A lone tryptophan sits on a strand at the binding site of the target, a helix-turn-helix domain-containing protein from Clostridia. The site combines nonpolar strand residues with neighboring loops and charged helical side chains.

Target sequence: MDYMTLKEASEKWGVSIRQINYYCAGGRIPGAVKVATIWLLPKDAEKPVDMRTKQGKEQKNAKDTLC

Starting minibinder, 94 residues: SLAIALTERVEDGNYIHEMSIKNASREMAKLLAKGFAEQIAAEVSDDPKAKSITLRVFVNGKFLVTVTVPKNKNGNFVLSDKDIDDIEAAIDAQ

A model of the two together, with the target as the first chain:
Amino acid sequence: MDYMTLKEASEKWGVSIRQINYYCAGGRIPGAVKVATIWLLPKDAEKPVDMRTKQGKEQKNAKDTLC
Amino acid sequence: SLAIALTERVEDGNYIHEMSIKNASREMAKLLAKGFAEQIAAEVSDDPKAKSITLRVFVNGKFLVTVTVPKNKNGNFVLSDKDIDDIEAAIDAQ
Repeated sequence: MDYMTLKEASEKWGVSIRQINYYCAGGRIPGAVKVATIWLLPKDAEKPVDMRTKQGKEQKNAKDTLC
Repeated sequence: SLAIALTERVEDGNYIHEMSIKNASREMAKLLAKGFAEQIAAEVSDDPKAKSITLRVFVNGKFLVTVTVPKNKNGNFVLSDKDIDDIEAAIDAQ
């Protein structure tokens, strides 16, 4: 499994390191692991869906429809 | 099994950090050393009295490299690309 650091994820997603730390602690990045004092994220991890944006609402609604 | 030890010592604003990584693949050791170094630089940047950071990296008990990071013009500590490359090259030479 290839991993990236919080700084690398921040650069990739345009999201602050602090916000990504919140994502990791909240269990919102599948496969993220904490090693000693740092988080490591799968390199192929996708930026979590923000339920407060139009894109997040549309994604959630599509999942509800598929069931 | 993976074993990590991190120590910090501060002398007159000079932060000396040692990181020891044991029982990791070469790729995992590089990832961990980079992650710890980036975190240390960010944390020390919060101390207005900090003057420098010295990072010492040990893998499987062997000292590999020292990197010294001075405070930049903005008062922060940021590892340069060369600093990261030096750490990774030292681990790859194992």

All structures and binding effects described here were computed, and none was measured.

The starting binder engaged the target mainly through its first helix. Binder L31, L32 and F36 supplied nonpolar contacts, while K34, E38 and Q39 made polar interactions with target E8, T5 and T37, respectively.

## Design 1: F36W + A42L + N72D

Applied to the starting binder, F36W + A42L + N72D was predicted to favor binding. On the first helix, W36 kept the phenylalanine's contact with target I38 but lost target A36, and L42 reached target R18, which the shorter alanine had not. Loop position 72 stayed out of contact. Binder Q39 also gained a hydrogen bond to the backbone of target W39, and binder D46 a salt bridge with target R18, while binder K34 left target T5. No single change could be credited, and all three entered the working design.

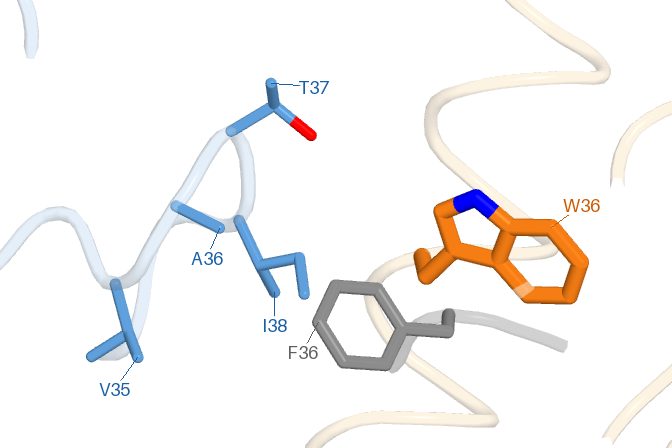
F36W with target V35, A36, T37 and I38, showing the old side chain in gray, the new one in orange and the target in blue. Each close-up shows one of several predicted models, with close polar atoms joined by dashes; the text follows the consensus of the predictions, so the two can differ.

## Design 2: I4K + L31P + E38H

With I4K + L31P + E38H, predicted affinity fell far below that of the working design. Binder I4 had touched target A36, L31 had nestled among target M1, Y3, M4 and L40, and E38 had paired with target K7. The variant could not be placed reliably on the target. Proline may have disrupted the first helix, although its effect was not isolated.

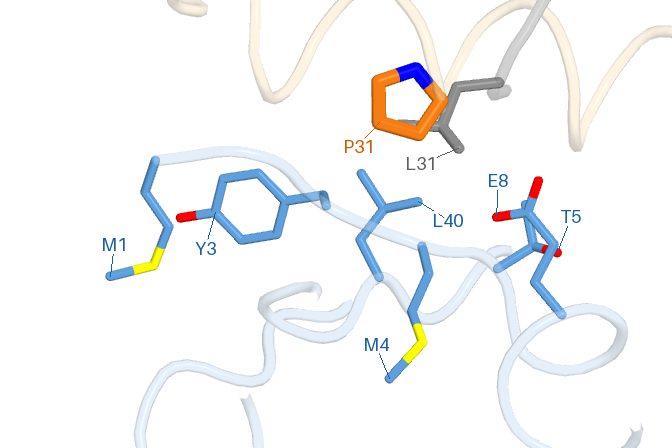
L31P with target M1, Y3, M4 and L40.

## Design 3: L2I + M28R + L32M

Relative to the working design, L2I + M28R + L32M greatly weakened the modelled association. Loop position 2 lost a faint contact with target V35. In the first helix, M28 had rested on target M1, whereas R28 only grazed target Y3, and M32 kept target V35 but lost I38. Binder Q39 also lost its hydrogen bonds to the target backbone. Poorer nonpolar packing may have shifted the helix.

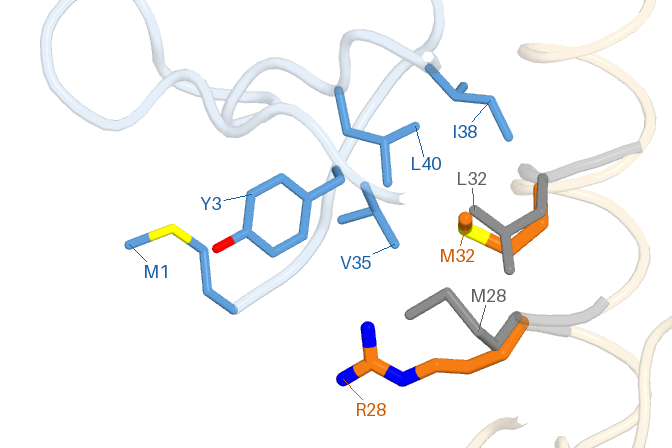
L32M and M28R with target M1, Y3, V35, I38 and L40.

## Design 4: Q39S + V44I + I91L

With Q39S + V44I + I91L present, the binder's hold was expected to loosen sharply. Q39 had lain against target L6 and hydrogen-bonded to the backbone of target T37 and W39, but serine merely brushed T37. Helical positions 44 and 91 made no lasting contact before or after, so serine's short reach was the likeliest cause, though untested alone.

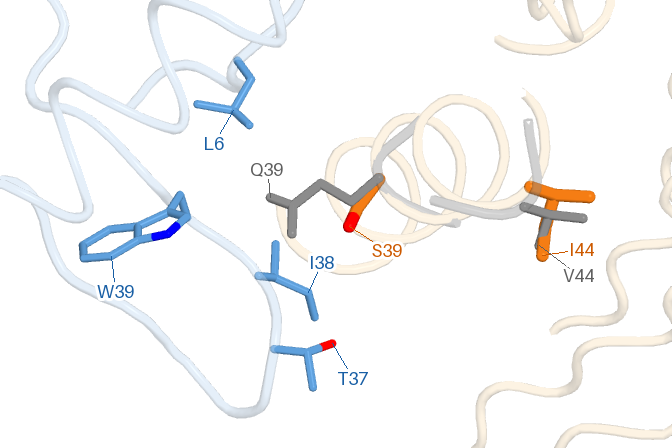
Q39S and V44I with target L6, T37, I38 and W39.

## Design 5: Q39F

After Q39F, computed affinity was lower. The ring leaned on target T37 in place of glutamine's contacts, and binder L6 lost its own contact with that threonine. Phenylalanine lacks an amide to pair with the target backbone, which probably explains the loss.

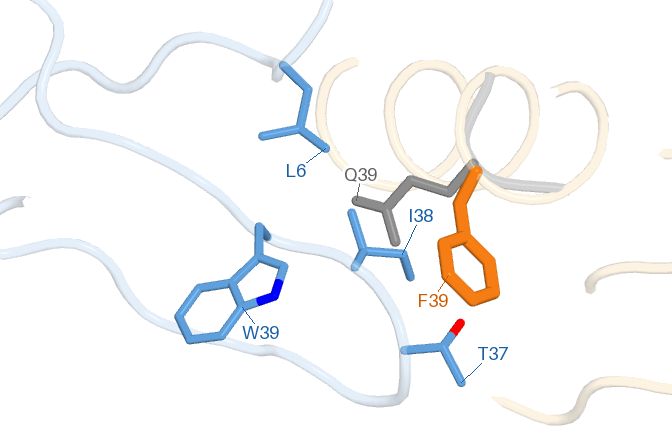
Q39F with target L6, T37, I38 and W39.

## Design 6: L6R

Taken on its own, L6R appeared to disfavor binding in the model. On the binder's first strand, arginine kept leucine's contact with target T37 and added a hydrogen bond to it. Binder K34 gained contact with target T5, and binder E38 and L42 formed hydrogen bonds with target L6 and R18. However, binder Q39 lost its bond to target W39, which may have outweighed these gains.

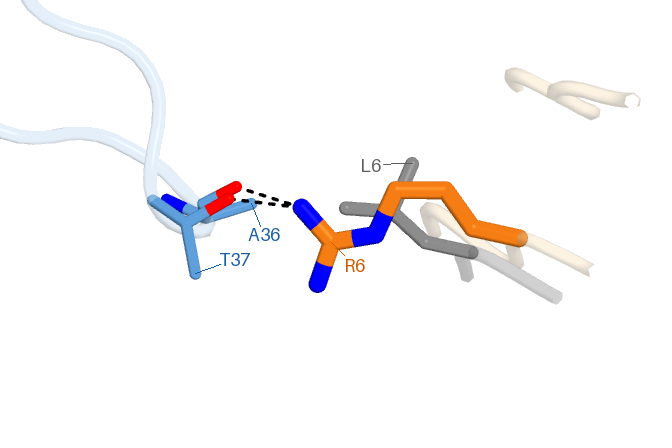
L6R with target A36 and T37.

## Design 7: L6R + L31R + D46F

Applied to the working design, L6R + L31R + D46F was predicted to disfavor binding strongly, and no dependable complex emerged. The changes replaced the leucine touching target T37, put a charge where L31 had met target M1, Y3, M4 and L40, and removed the salt bridge to target R18. Any of these could have contributed.

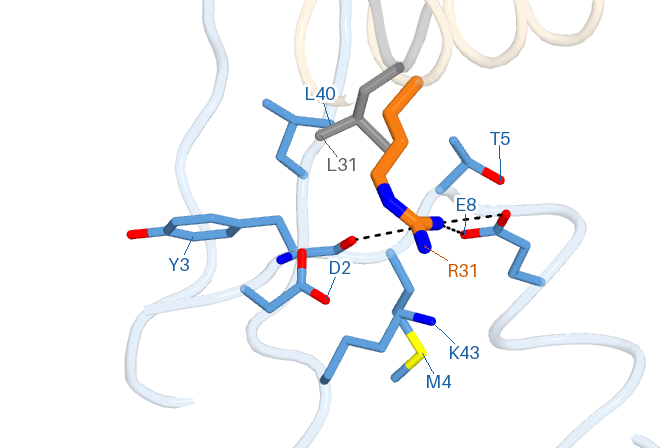
L31R with target D2, Y3, M4, T5, E8, L40 and K43.

## Design 8: K34Y

K34Y left predicted affinity greatly diminished versus the working design. This first-helix lysine had formed a salt bridge with target E8, which a bulky, neutral tyrosine cannot reproduce. The lost charge pair was a plausible cause, but the variant's placement was too uncertain to reveal new contacts.

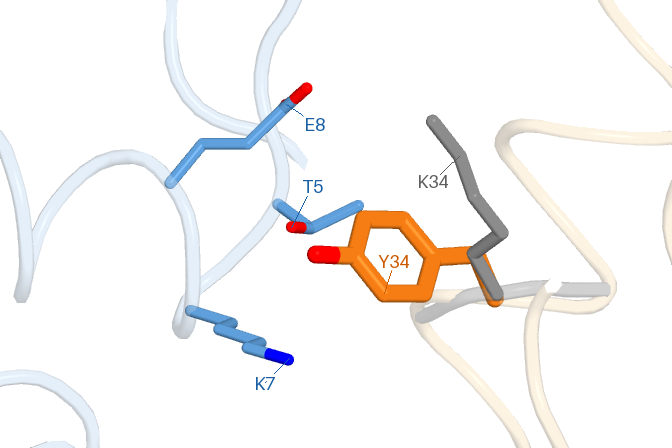
K34Y with target T5, K7 and E8.

## Design 9: S25F

Relative to the working design, S25F severely weakened the predicted association. The loop serine had no stable target contact, and the variant had no reliable binding position, so contacts did not explain the result.

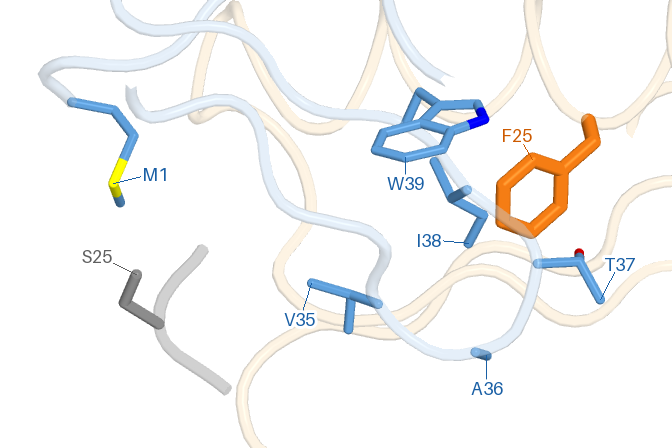
S25F, laid onto the earlier design's pose, with target M1 and V35 through W39.

## Design 10: D81A

With D81A present, the binder's hold was expected to stay about the same. Alanine removed a salt bridge between the second helix and target K7. That pair apparently added little, perhaps because binder E38 also engaged the same lysine. The working design kept D81.

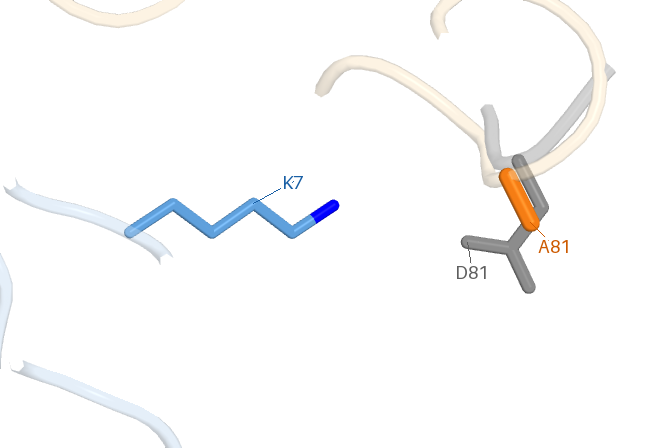
D81A with target K7.

## Design 11: G35A

After G35A, predicted affinity was higher. Glycine had only skimmed target T5 and I38, whereas alanine settled against T5. Its methyl group probably filled a small gap and may also have steadied the first helix, since alanine favors helices more than glycine does. The change joined the working design.

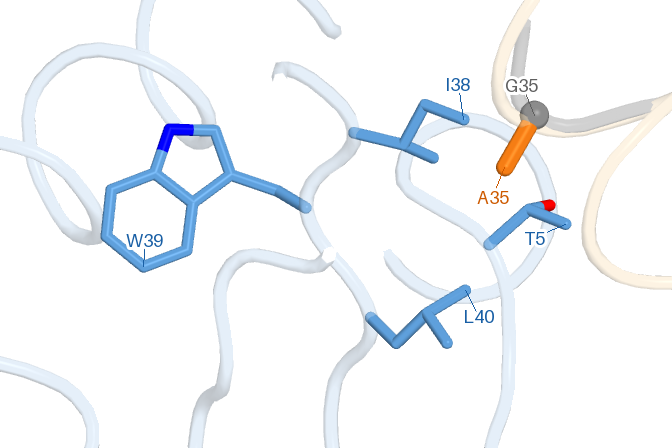
G35A with target T5, I38, W39 and L40.

## Design 12: W36I

Taken alone, W36I appeared to disfavor modelled binding strongly. Isoleucine still touched target I38, and binder K34 gained target T5, but binder L6 left target T37 and binder Q39 lost its bonds to the target backbone. The broad tryptophan ring may have held the helix where those bonds could form.

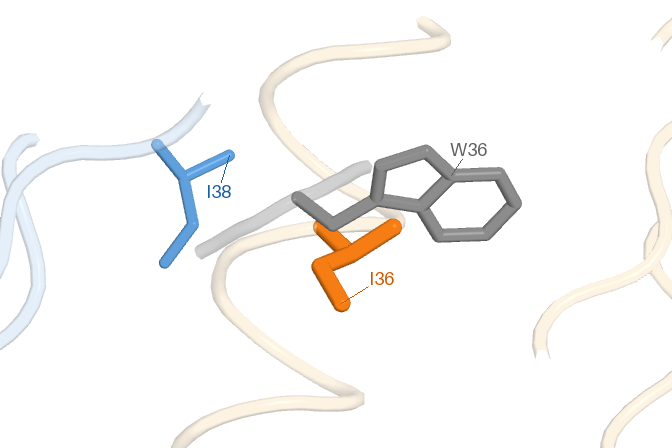
W36I with target I38.

## Design 13: I21L

Applied to the working design, I21L was predicted to be roughly binding-neutral. Neither of these similar side chains engaged the target from the second strand, and the change was not kept.

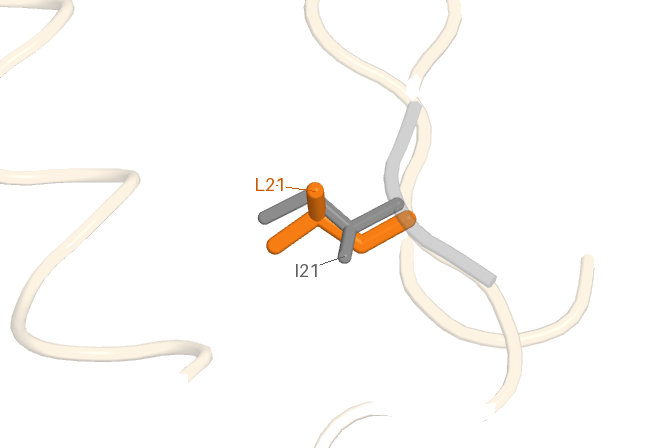
I21L, with no target residue near enough to draw.

## Design 14: I53V

With I53V, computed affinity was essentially retained. Neither residue contacted the target from the third strand, and binder L31 lost target M1 at no evident cost. The working design kept I53.

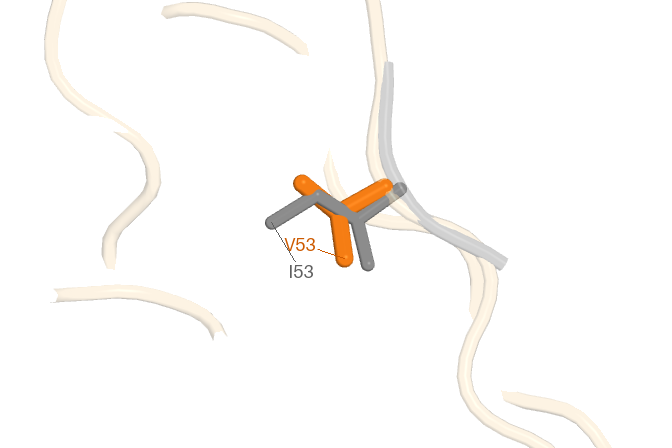
I53V, with no target residue close enough to show.

## Design 15: Q39Y

Relative to the working design, Q39Y greatly weakened the predicted association. Glutamine had fitted against target L6, I38 and W39 while bonding to the backbone, but tyrosine scarcely met target T37. Binder I4 gained target V35, while binder L42 and D81 lost target N21 and K7, respectively. Even with a hydroxyl, a rigid ring apparently could not replace the flexible amide.

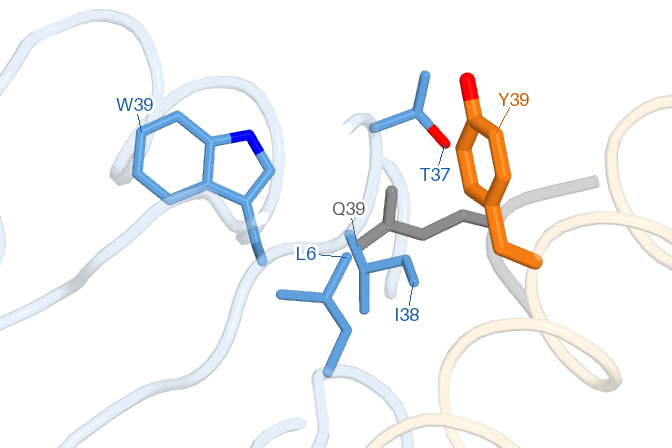
Q39Y with target L6, T37, I38 and W39.

## Design 16: E43K

With E43K present, the binder's hold was expected to tighten. Neither side chain at this first-helix position made a persistent target contact, and binder L6 and Q39 lost their interactions with target T37. The contacts therefore did not explain the gain, although the charge reversal might have altered longer-range electrostatics. The change was carried forward.

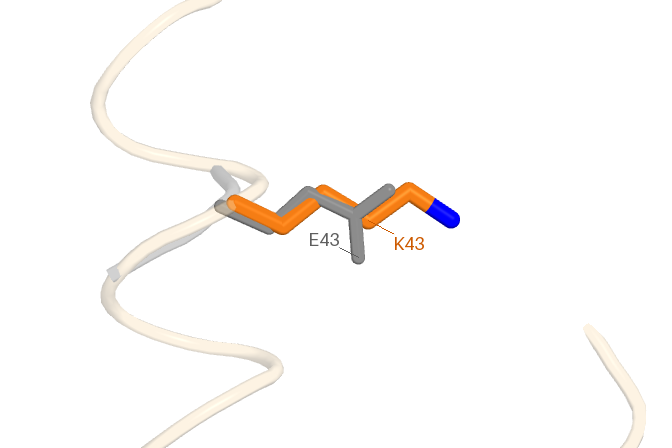
E43K, with no target residue near enough to draw.

## Design 17: D46W

After D46W, modelled affinity was lower. Tryptophan lay against target R18 but gave up aspartate's salt bridge. Binder L32 gained target I38 and L40, and binder K34 gained target T5, while binder I4 and L31 lost target A36 and M4. Binder E38 also lost its hydrogen bond to the backbone of target K7. Charge pairing seemed to suit the arginine better than aromatic packing from this position.

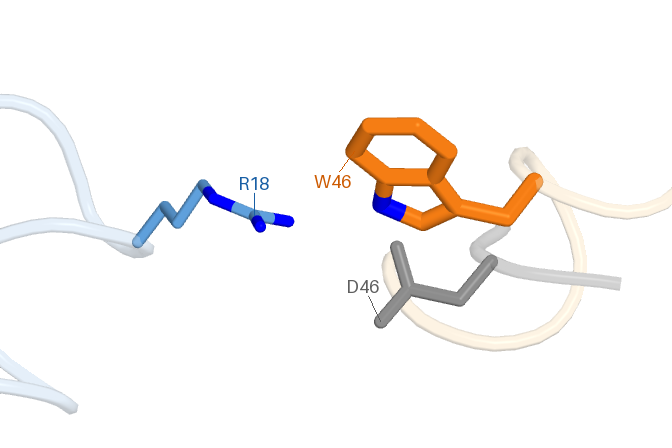
D46W with target R18.

## Design 18: Y15V

Taken on its own, Y15V appeared about binding-neutral in the prediction. This second-strand position lay outside the interface with either residue, and the change was not kept.

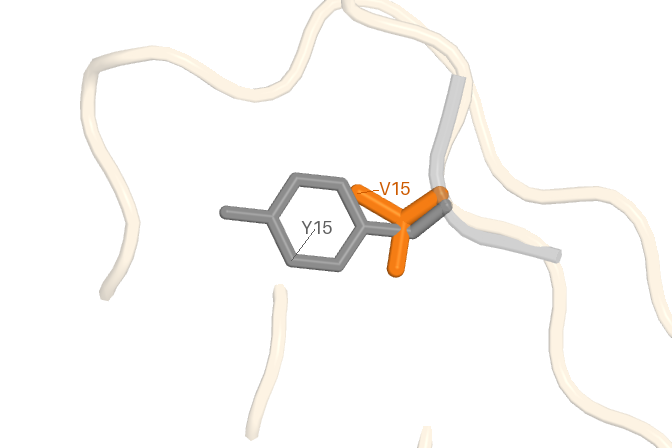
Y15V, with no target residue close enough to show.

## The resulting binder

The best design was design 16, which carried F36W + A42L + N72D together with G35A and E43K. It was predicted to bind far better than the starting binder, with a confidently modelled interface.

Final sequence: SLAIALTERVEDGNYIHEMSIKNASREMAKLLAKAWAEQIALKVSDDPKAKSITLRVFVNGKFLVTVTVPKDKNGNFVLSDKDIDDIEAAIDAQ

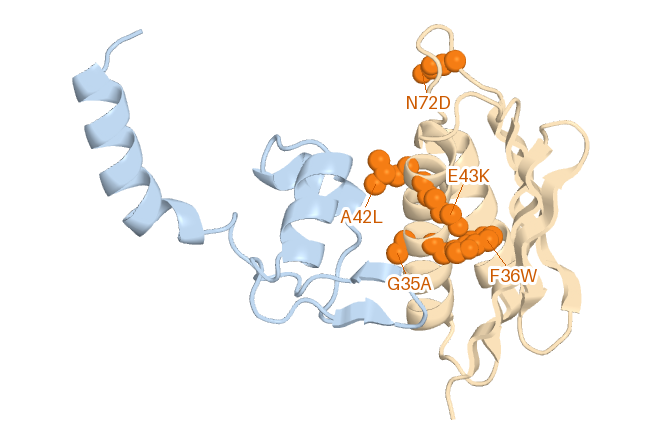
The whole final complex, with the target in pale blue, the binder in pale orange and side chains that differ from the start as orange spheres.

## What the target wants

The predictions favored a helix that combined nonpolar packing with well-placed polar groups. Glutamine at binder position 39 fared better than every replacement tried. Each loss of its hydrogen bond to the backbone of target W39 accompanied weaker predicted binding, whereas its bond to target T37 was dispensable.

The favored nonpolar surface placed binder M28, L31 and L32 against target M1, Y3, M4, V35 and L40. It also included a small alanine at binder position 35 against target T5, a large tryptophan at 36 against target I38, and leucine at 42 against target R18 and N21. The preferred charges were binder K34 opposite target E8, binder D46 opposite target R18 and, without direct contact, binder K43.

The predictions argued against aromatic replacements at binder positions 34, 39 and 46, isoleucine at 36, arginine at 6 and phenylalanine at 25. Proline or arginine at 31 also looked unfavorable, although each was tried only alongside other changes.